Q: What surface of the target, a flavin reductase from Plantactinospora sp. KBS50, does this antibody Fv cover?
The target sequence: MLRRRNGTTVHRAYHVPLRPTWLCRICAAPWPCGSAKLALLAGHGRDQISLMMTLAHYLHEALYDLAEVCGPHAPAPQRLHARFLGWVTRPHRQPRGRAP
The starting heavy and light chains: VH: EVQLQQSGPELVQPGASVKISCKTSGYNFRFHYHHWVKQSHGKSLEWIGGIVPLLEKDSYKQSFKDKATLTVDKSSSTAYMELNSLTSEDSAVYYCATLEYIYWGQGTLVTVSA VL: DILLTQSPAILSVSPGERVSFSCRASQSVGNDLHWFQQRINGSPRLLIEYASLLQSGIPSRFSGSGSGTDFTLTINSVESEDIADYYCQQTRSTHTTFGSGTKLEIK

Structure prediction before any mutation:
């Protein structure tokens, strides 16, 4: 997303993956980074199925990209599954029975 | 076979600078972050920063922004960290690590003489 | 920065005992919590990634559990080679941090 500042175009920084490395363009952490996870949760609301499908699609693309660029040192599929989906399999739950 | 070989120990005077190398082999150097971690004697590990060679994109812990400079030489697959204005508080073992912290260098002891 | 507090600072156990290491985060880190071993004069060694994923080559007596703010590393039956310092690490935030560490001693 581009934003103009003082008559010049300034690229607005988003925590999105840099392909084919799948590192965060902003913080350099393996994507999804913490900020990206927050953005994904906000963008999908309570729709855990939509979130899981989006992340499964990204995992699929990352598997191919990382196999190509890393060769024998590509992360194992189980490690990538934990990275992309493992934080959602224990989804955010609102506390029940708690007073505000 | 992934290898990270760091430069040898350094004994330096206060106020000087030192540049530590981390020579790598056995993987695609350009596509991975290379992290630098400080460990003072008897203390925990402290992340300094990291750099990805493809973009020459660096990131630093705030407390190290004016202390450390990370660079890479893509032609030799070597990562560097320069520490400036050394004080006794900079005496530590410094590690490089890559592939999401799976592989670590052997460490480089920096001793700042009194 | 996210503070990781490890307790206790020192664990002293006999060979064959089950031991657990605690790591508590100052805010939720989801599953972005990893465990390292560091033997005397050695480099850190990754044991557990993403709270519970055992790294290749690590003995099955090691396991990890937890999510959010409370995490545990467990050794089922401690062996003498397990004498080391153990650290947790979070990668949830932009700037990774390590815990204060727990020293494992064998009686």

A: Numbering runs sequentially along each chain, without an antibody scheme. The heavy chain covers mainly the target's loop from Leu18 to Pro30, along with Val69 and His73. The light chain lies mostly against helical residues, including Lys37, Arg79, Ala82 and Arg83. All structures and changes in binding here are predictions, not measurements. Each design is compared with the reference, the best one so far.

Q: What does heavy F31V do?

A: It comes out ahead in the prediction and becomes the reference. In CDR-H1, Phe31 packs on the target's Thr21 and Val69, while valine keeps only Thr21. However, heavy Tyr33 now reaches the target's Ala29, and heavy Lys57 reaches Cys27 and Ala28. The smaller side chain may let its neighbors settle against that loop.

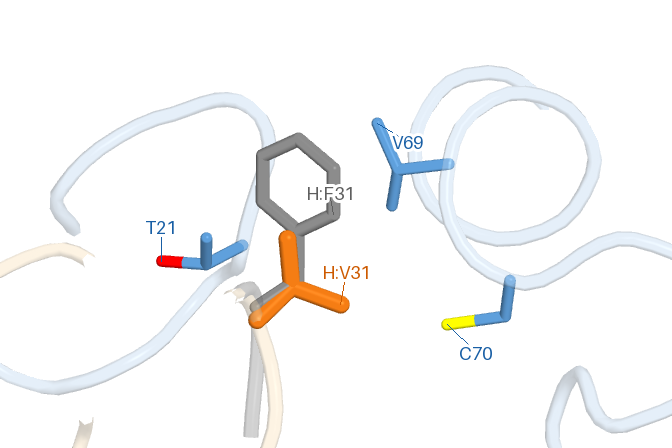
Heavy F31V is shown with the old side chain gray, the new one orange, and target Thr21, Val69 and Cys70 blue. In every panel, a dashed line is a polar contact in that particular model; some don't hold up in repeat predictions, and the text doesn't count them.

Q: And heavy E100Y with light R92I?

A: Predicted affinity rises, and both substitutions carry forward. In CDR-H3, tyrosine gives up glutamate's salt bridges to the target's Arg79 and Arg83, keeps the packing on Pro30 and adds Pro75. In CDR-L3, isoleucine removes a positive charge near the target's Lys37 and packs on Gly34, preserving the backbone hydrogen bond there. Aromatic packing on prolines and reduced repulsion could each help, but neither is tested alone.

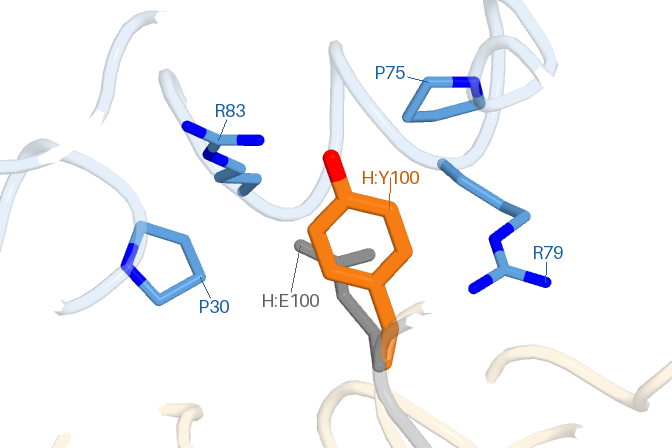
Heavy E100Y is shown with target Pro30, Pro75, Arg79 and Arg83.

Q: How does light D32S fare?

A: It ranks lower. Asp32 in CDR-L1 forms a salt bridge with the target's Lys37, and serine offers only a hydrogen bond. Light Thr94 gains a hydrogen bond to the backbone of the target's Cys27, apparently too little to make up for the lost charge pairing.

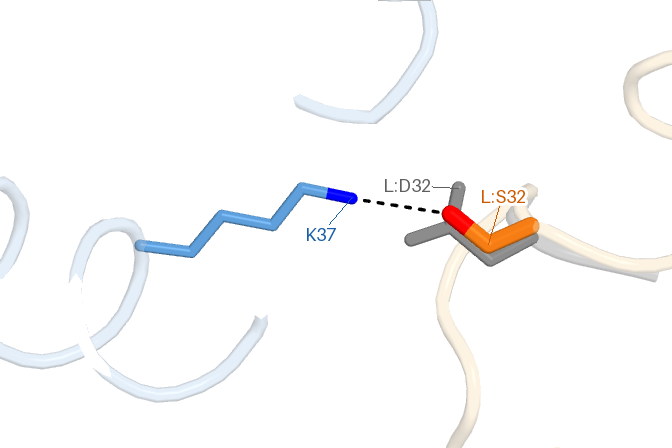
Light D32S is shown with target Lys37.

Q: What about heavy K57L?

A: It scores level with the reference, which stays. Lys57 in CDR-H2 hydrogen-bonds to the backbone of the target's Ile26 and packs on Cys27 and Ala28. Leucine retains only Ala28, so the lysine's other contacts seem dispensable.

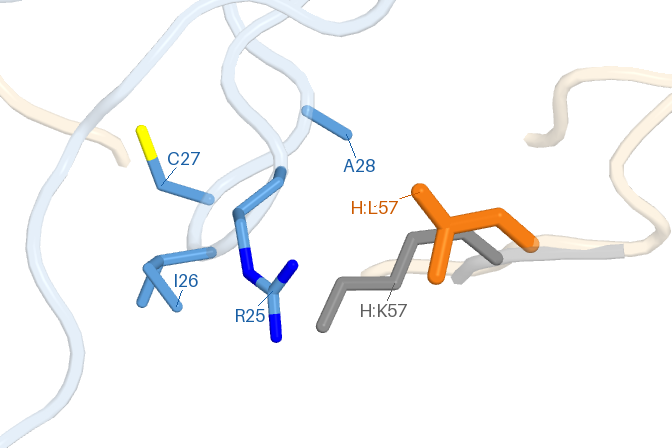
Heavy K57L is shown with target Arg25, Ile26, Cys27 and Ala28.

Q: Suppose heavy L55V is combined with light E49D?

A: Predicted affinity hardly moves, and neither is kept. The shorter valine in CDR-H2 only grazes the target's Leu18, where leucine packs. In the light framework, aspartate preserves the salt bridge to the target's Arg79 and adds packing there. Light Leu54 gains a backbone hydrogen bond to that arginine, while heavy Lys57 loses the target's Cys27 and light Asn31 loses Gly86. Gains and losses may cancel.

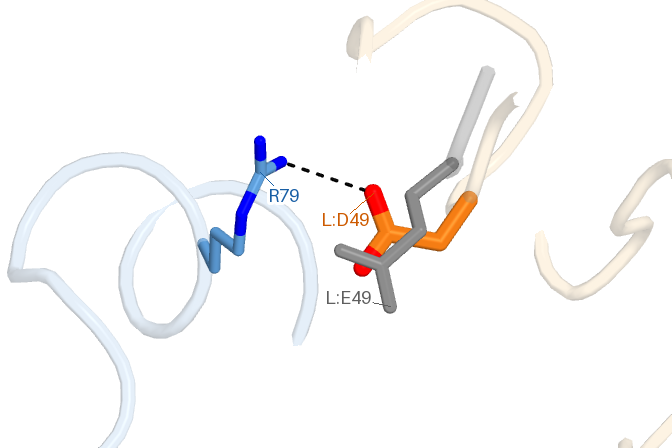
Light E49D is shown with target Arg79.

Q: What happens with heavy L55F?

A: The design ranks about the same and is set aside. Phenylalanine keeps leucine's packing on the target's Leu18 and extends to Thr21. There seems to be room for a ring, but little reward for it.

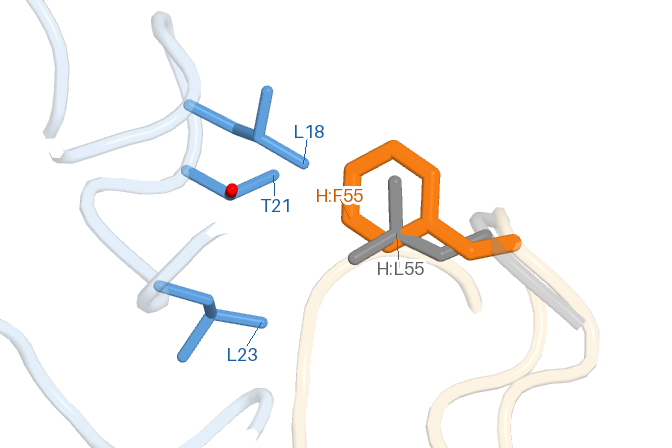
Heavy L55F is shown with target Leu18, Thr21 and Leu23.

Q: And light N31Y?

A: Predicted affinity falls sharply. Asn31 in CDR-L1 hydrogen-bonds to the backbone of the target's Ala82 and packs on Gly86 and Trp87. Tyrosine loses all of this and rests on Arg90 instead. The antibody shifts position, and heavy Lys57 leaves the target's Cys27 and Ala28. The ring probably cannot fit where the compact amide sits.

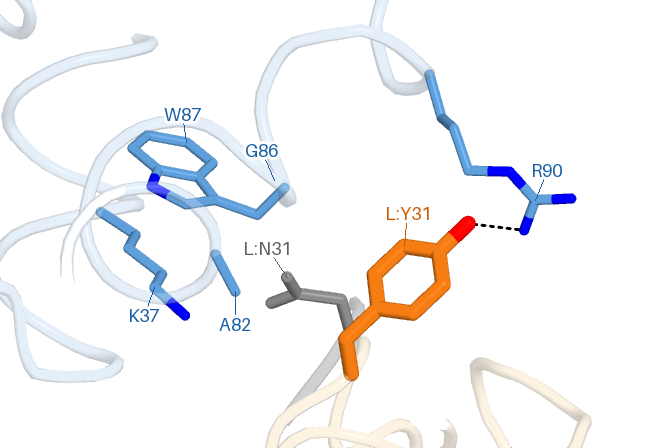
Light N31Y is shown with target Lys37, Ala82, Gly86, Trp87 and Arg90.

Q: Where does light L53R land?

A: It comes out far behind in the prediction. Leu53 in CDR-L2 packs on the target's Gln78 and Arg79, whereas arginine merely brushes Gln78 and Ala82. Heavy Lys57 also loses the target's Cys27. Lost nonpolar packing is a likely cause, perhaps compounded by adding positive charge beside an arginine-rich helix.

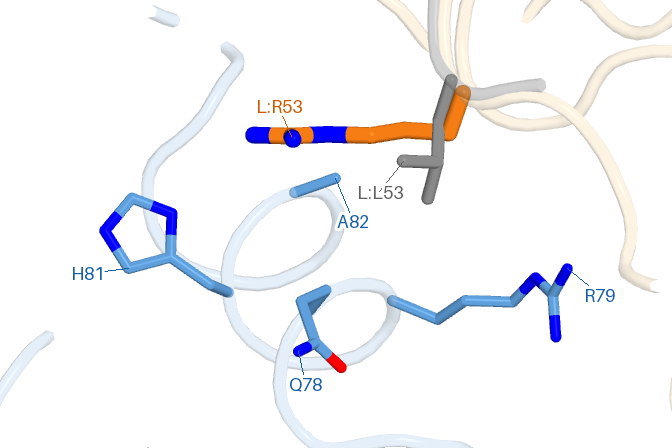
Light L53R is shown with target Gln78, Arg79, His81 and Ala82.

Q: What does heavy S59I do?

A: It ties with the reference, so serine stays. Ser59 in CDR-H2 has no consistent contact with the target. Isoleucine just reaches the target's Cys27 and Ala28, while heavy Lys57 slips off Cys27, which suggests little net gain in packing.

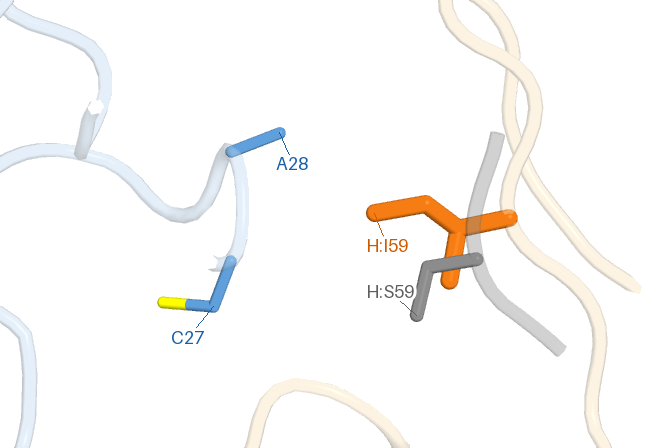
Heavy S59I is shown with target Cys27 and Ala28.

Q: How about heavy L54V?

A: The ranking is essentially unchanged, as is the reference. Both side chains only skim the target's Thr21, so shortening this CDR-H2 residue presumably costs little.

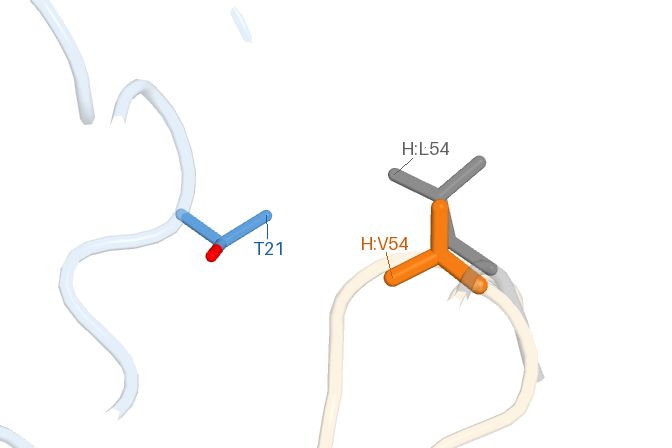
Heavy L54V is shown with target Thr21.

Q: And heavy L54F/L55I?

A: The pair scores about even and is not adopted. Phe54 turns the glancing contact with the target's Thr21 into packing, and Ile55 holds Leu18 as leucine does. Heavy Lys57 loses the target's Cys27. This edge of the interface appears to tolerate varied hydrophobic shapes.

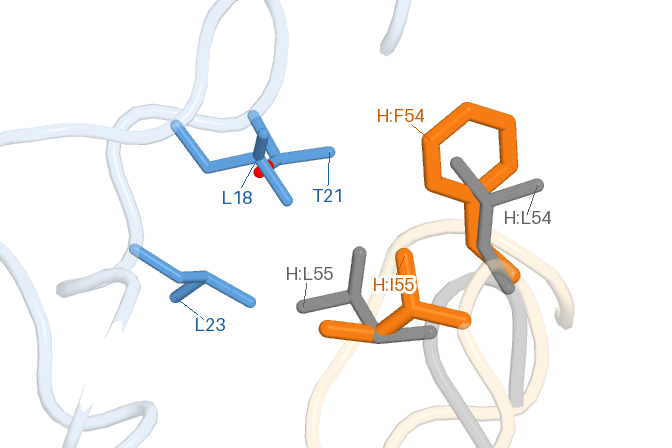
Heavy L54F/L55I is shown with target Leu18, Thr21 and Leu23.

Q: What comes of heavy V52L?

A: It scores above the reference and replaces it. Either residue packs on the target's Leu23 from CDR-H2, so the difference may lie nearby. Heavy Tyr33 gains packing on Leu23 and a hydrogen bond to the backbone of the target's Cys27. Meanwhile heavy His32 loses the target's Cys70, and heavy Lys57 loses Cys27 and Ala28. The longer leucine may seat the tyrosine well enough to outweigh those losses.

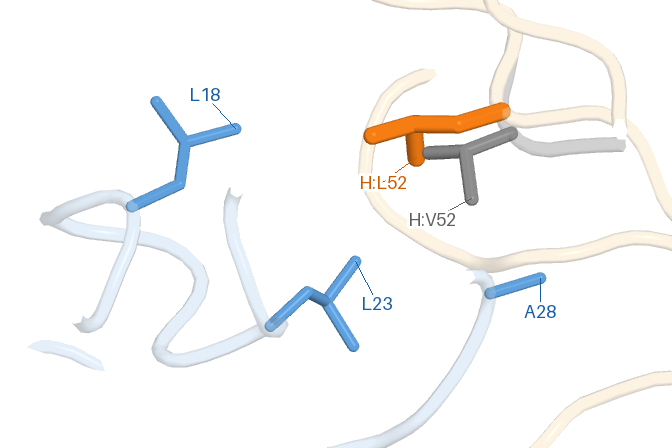
Heavy V52L is shown with target Leu18, Leu23 and Ala28.

Q: How does light D32M compare?

A: It ranks much lower. Methionine gives up the salt bridge and scarcely meets the target's Lys37. Heavy Leu99 loses the target's His73 and light Thr94 loses Cys27, although heavy Lys57 regains Ala28. Together with the serine result, this suggests that Lys37 favors a negative partner, with a hydrogen bond only a partial substitute.

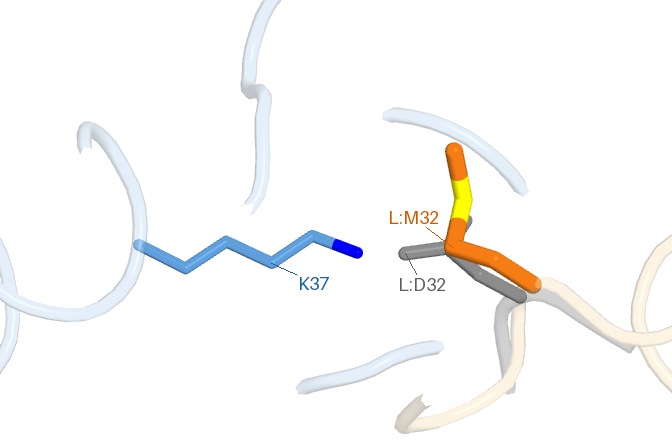
Light D32M is shown with target Lys37.

Q: What about light Y50R?

A: It scores below the reference. Arginine in CDR-L2 still packs on the target's Ala82 and Arg83, as tyrosine does, but brings positive charge close to Lys37 and Arg83. Repulsion is the likely cost. Light Leu53 also loses the target's Gln78, while light Leu54 gains a backbone hydrogen bond to Arg79.

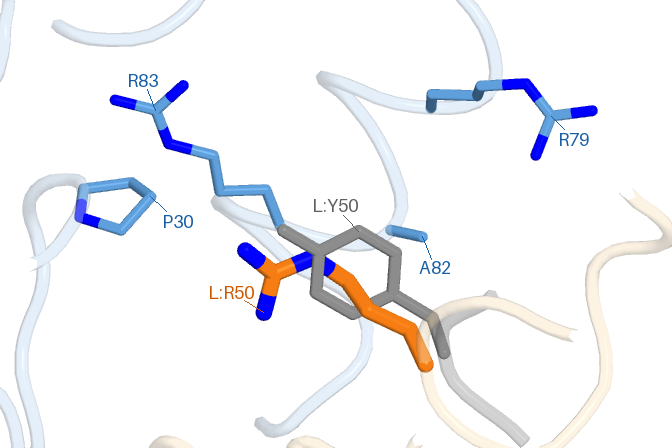
Light Y50R is shown with target Pro30, Arg79, Ala82 and Arg83.

Q: And heavy S59V?

A: Predicted affinity holds steady, and serine again stays. Valine packs on the target's Ala28, which serine only grazes in this reference, but heavy Lys57 loses its hydrogen bond to the backbone of the target's Ile26. As with isoleucine, extra bulk seems to trade one contact for another.

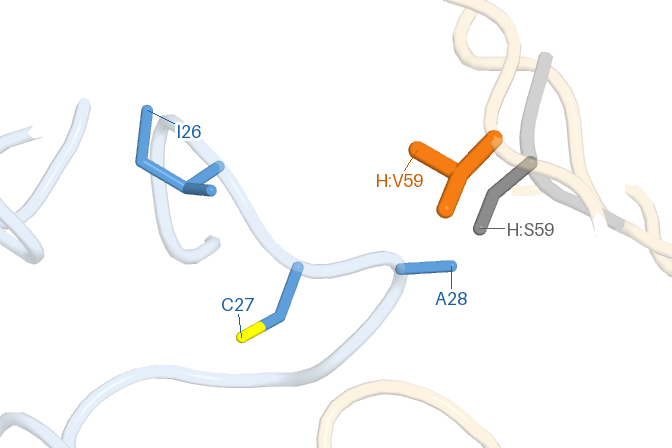
Heavy S59V is shown with target Ile26, Cys27 and Ala28.

Q: Which design is best overall?

A: The one carrying heavy F31V/V52L/E100Y and light R92I. It comes out far ahead of the start in the prediction, with a confidently modelled interface.
Its sequences are: VH: EVQLQQSGPELVQPGASVKISCKTSGYNFRVHYHHWVKQSHGKSLEWIGGILPLLEKDSYKQSFKDKATLTVDKSSSTAYMELNSLTSEDSAVYYCATLYYIYWGQGTLVTVSA VL: DILLTQSPAILSVSPGERVSFSCRASQSVGNDLHWFQQRINGSPRLLIEYASLLQSGIPSRFSGSGSGTDFTLTINSVESEDIADYYCQQTISTHTTFGSGTKLEIK

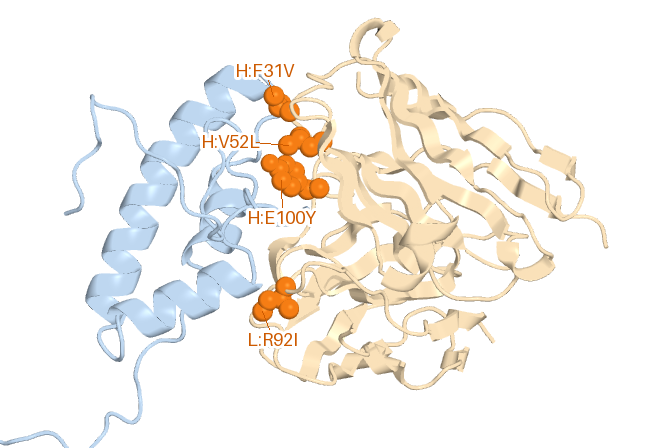
The final complex shows the target in pale blue, the binder in pale orange and the substituted side chains as orange spheres.

Q: What does this target want from a binder?

A: On the light chain, the predictions favor complementing the target's positive surface: an acid at position 32 for Lys37, a compact amide at 31 for the Ala82 backbone, and uncharged packing from Tyr50 and Leu53 along the helix. An acid at light 49 pairs with the target's Arg79 throughout. The predictions disfavor arginine at light 50 or 53, a bulky ring at light 31, and losing the charge at light 32.

On the heavy chain, they favor a small valine at 31 against the target's Thr21, and leucine at 52 working with Tyr33 against Leu23. Heavy Tyr100 on the target's prolines and light Ile92 by its Gly34 are favored as a pair. Heavy 54, 55, 57 and 59 accept the hydrophobic substitutions tried without predicted benefit, so more contact is not by itself a better design.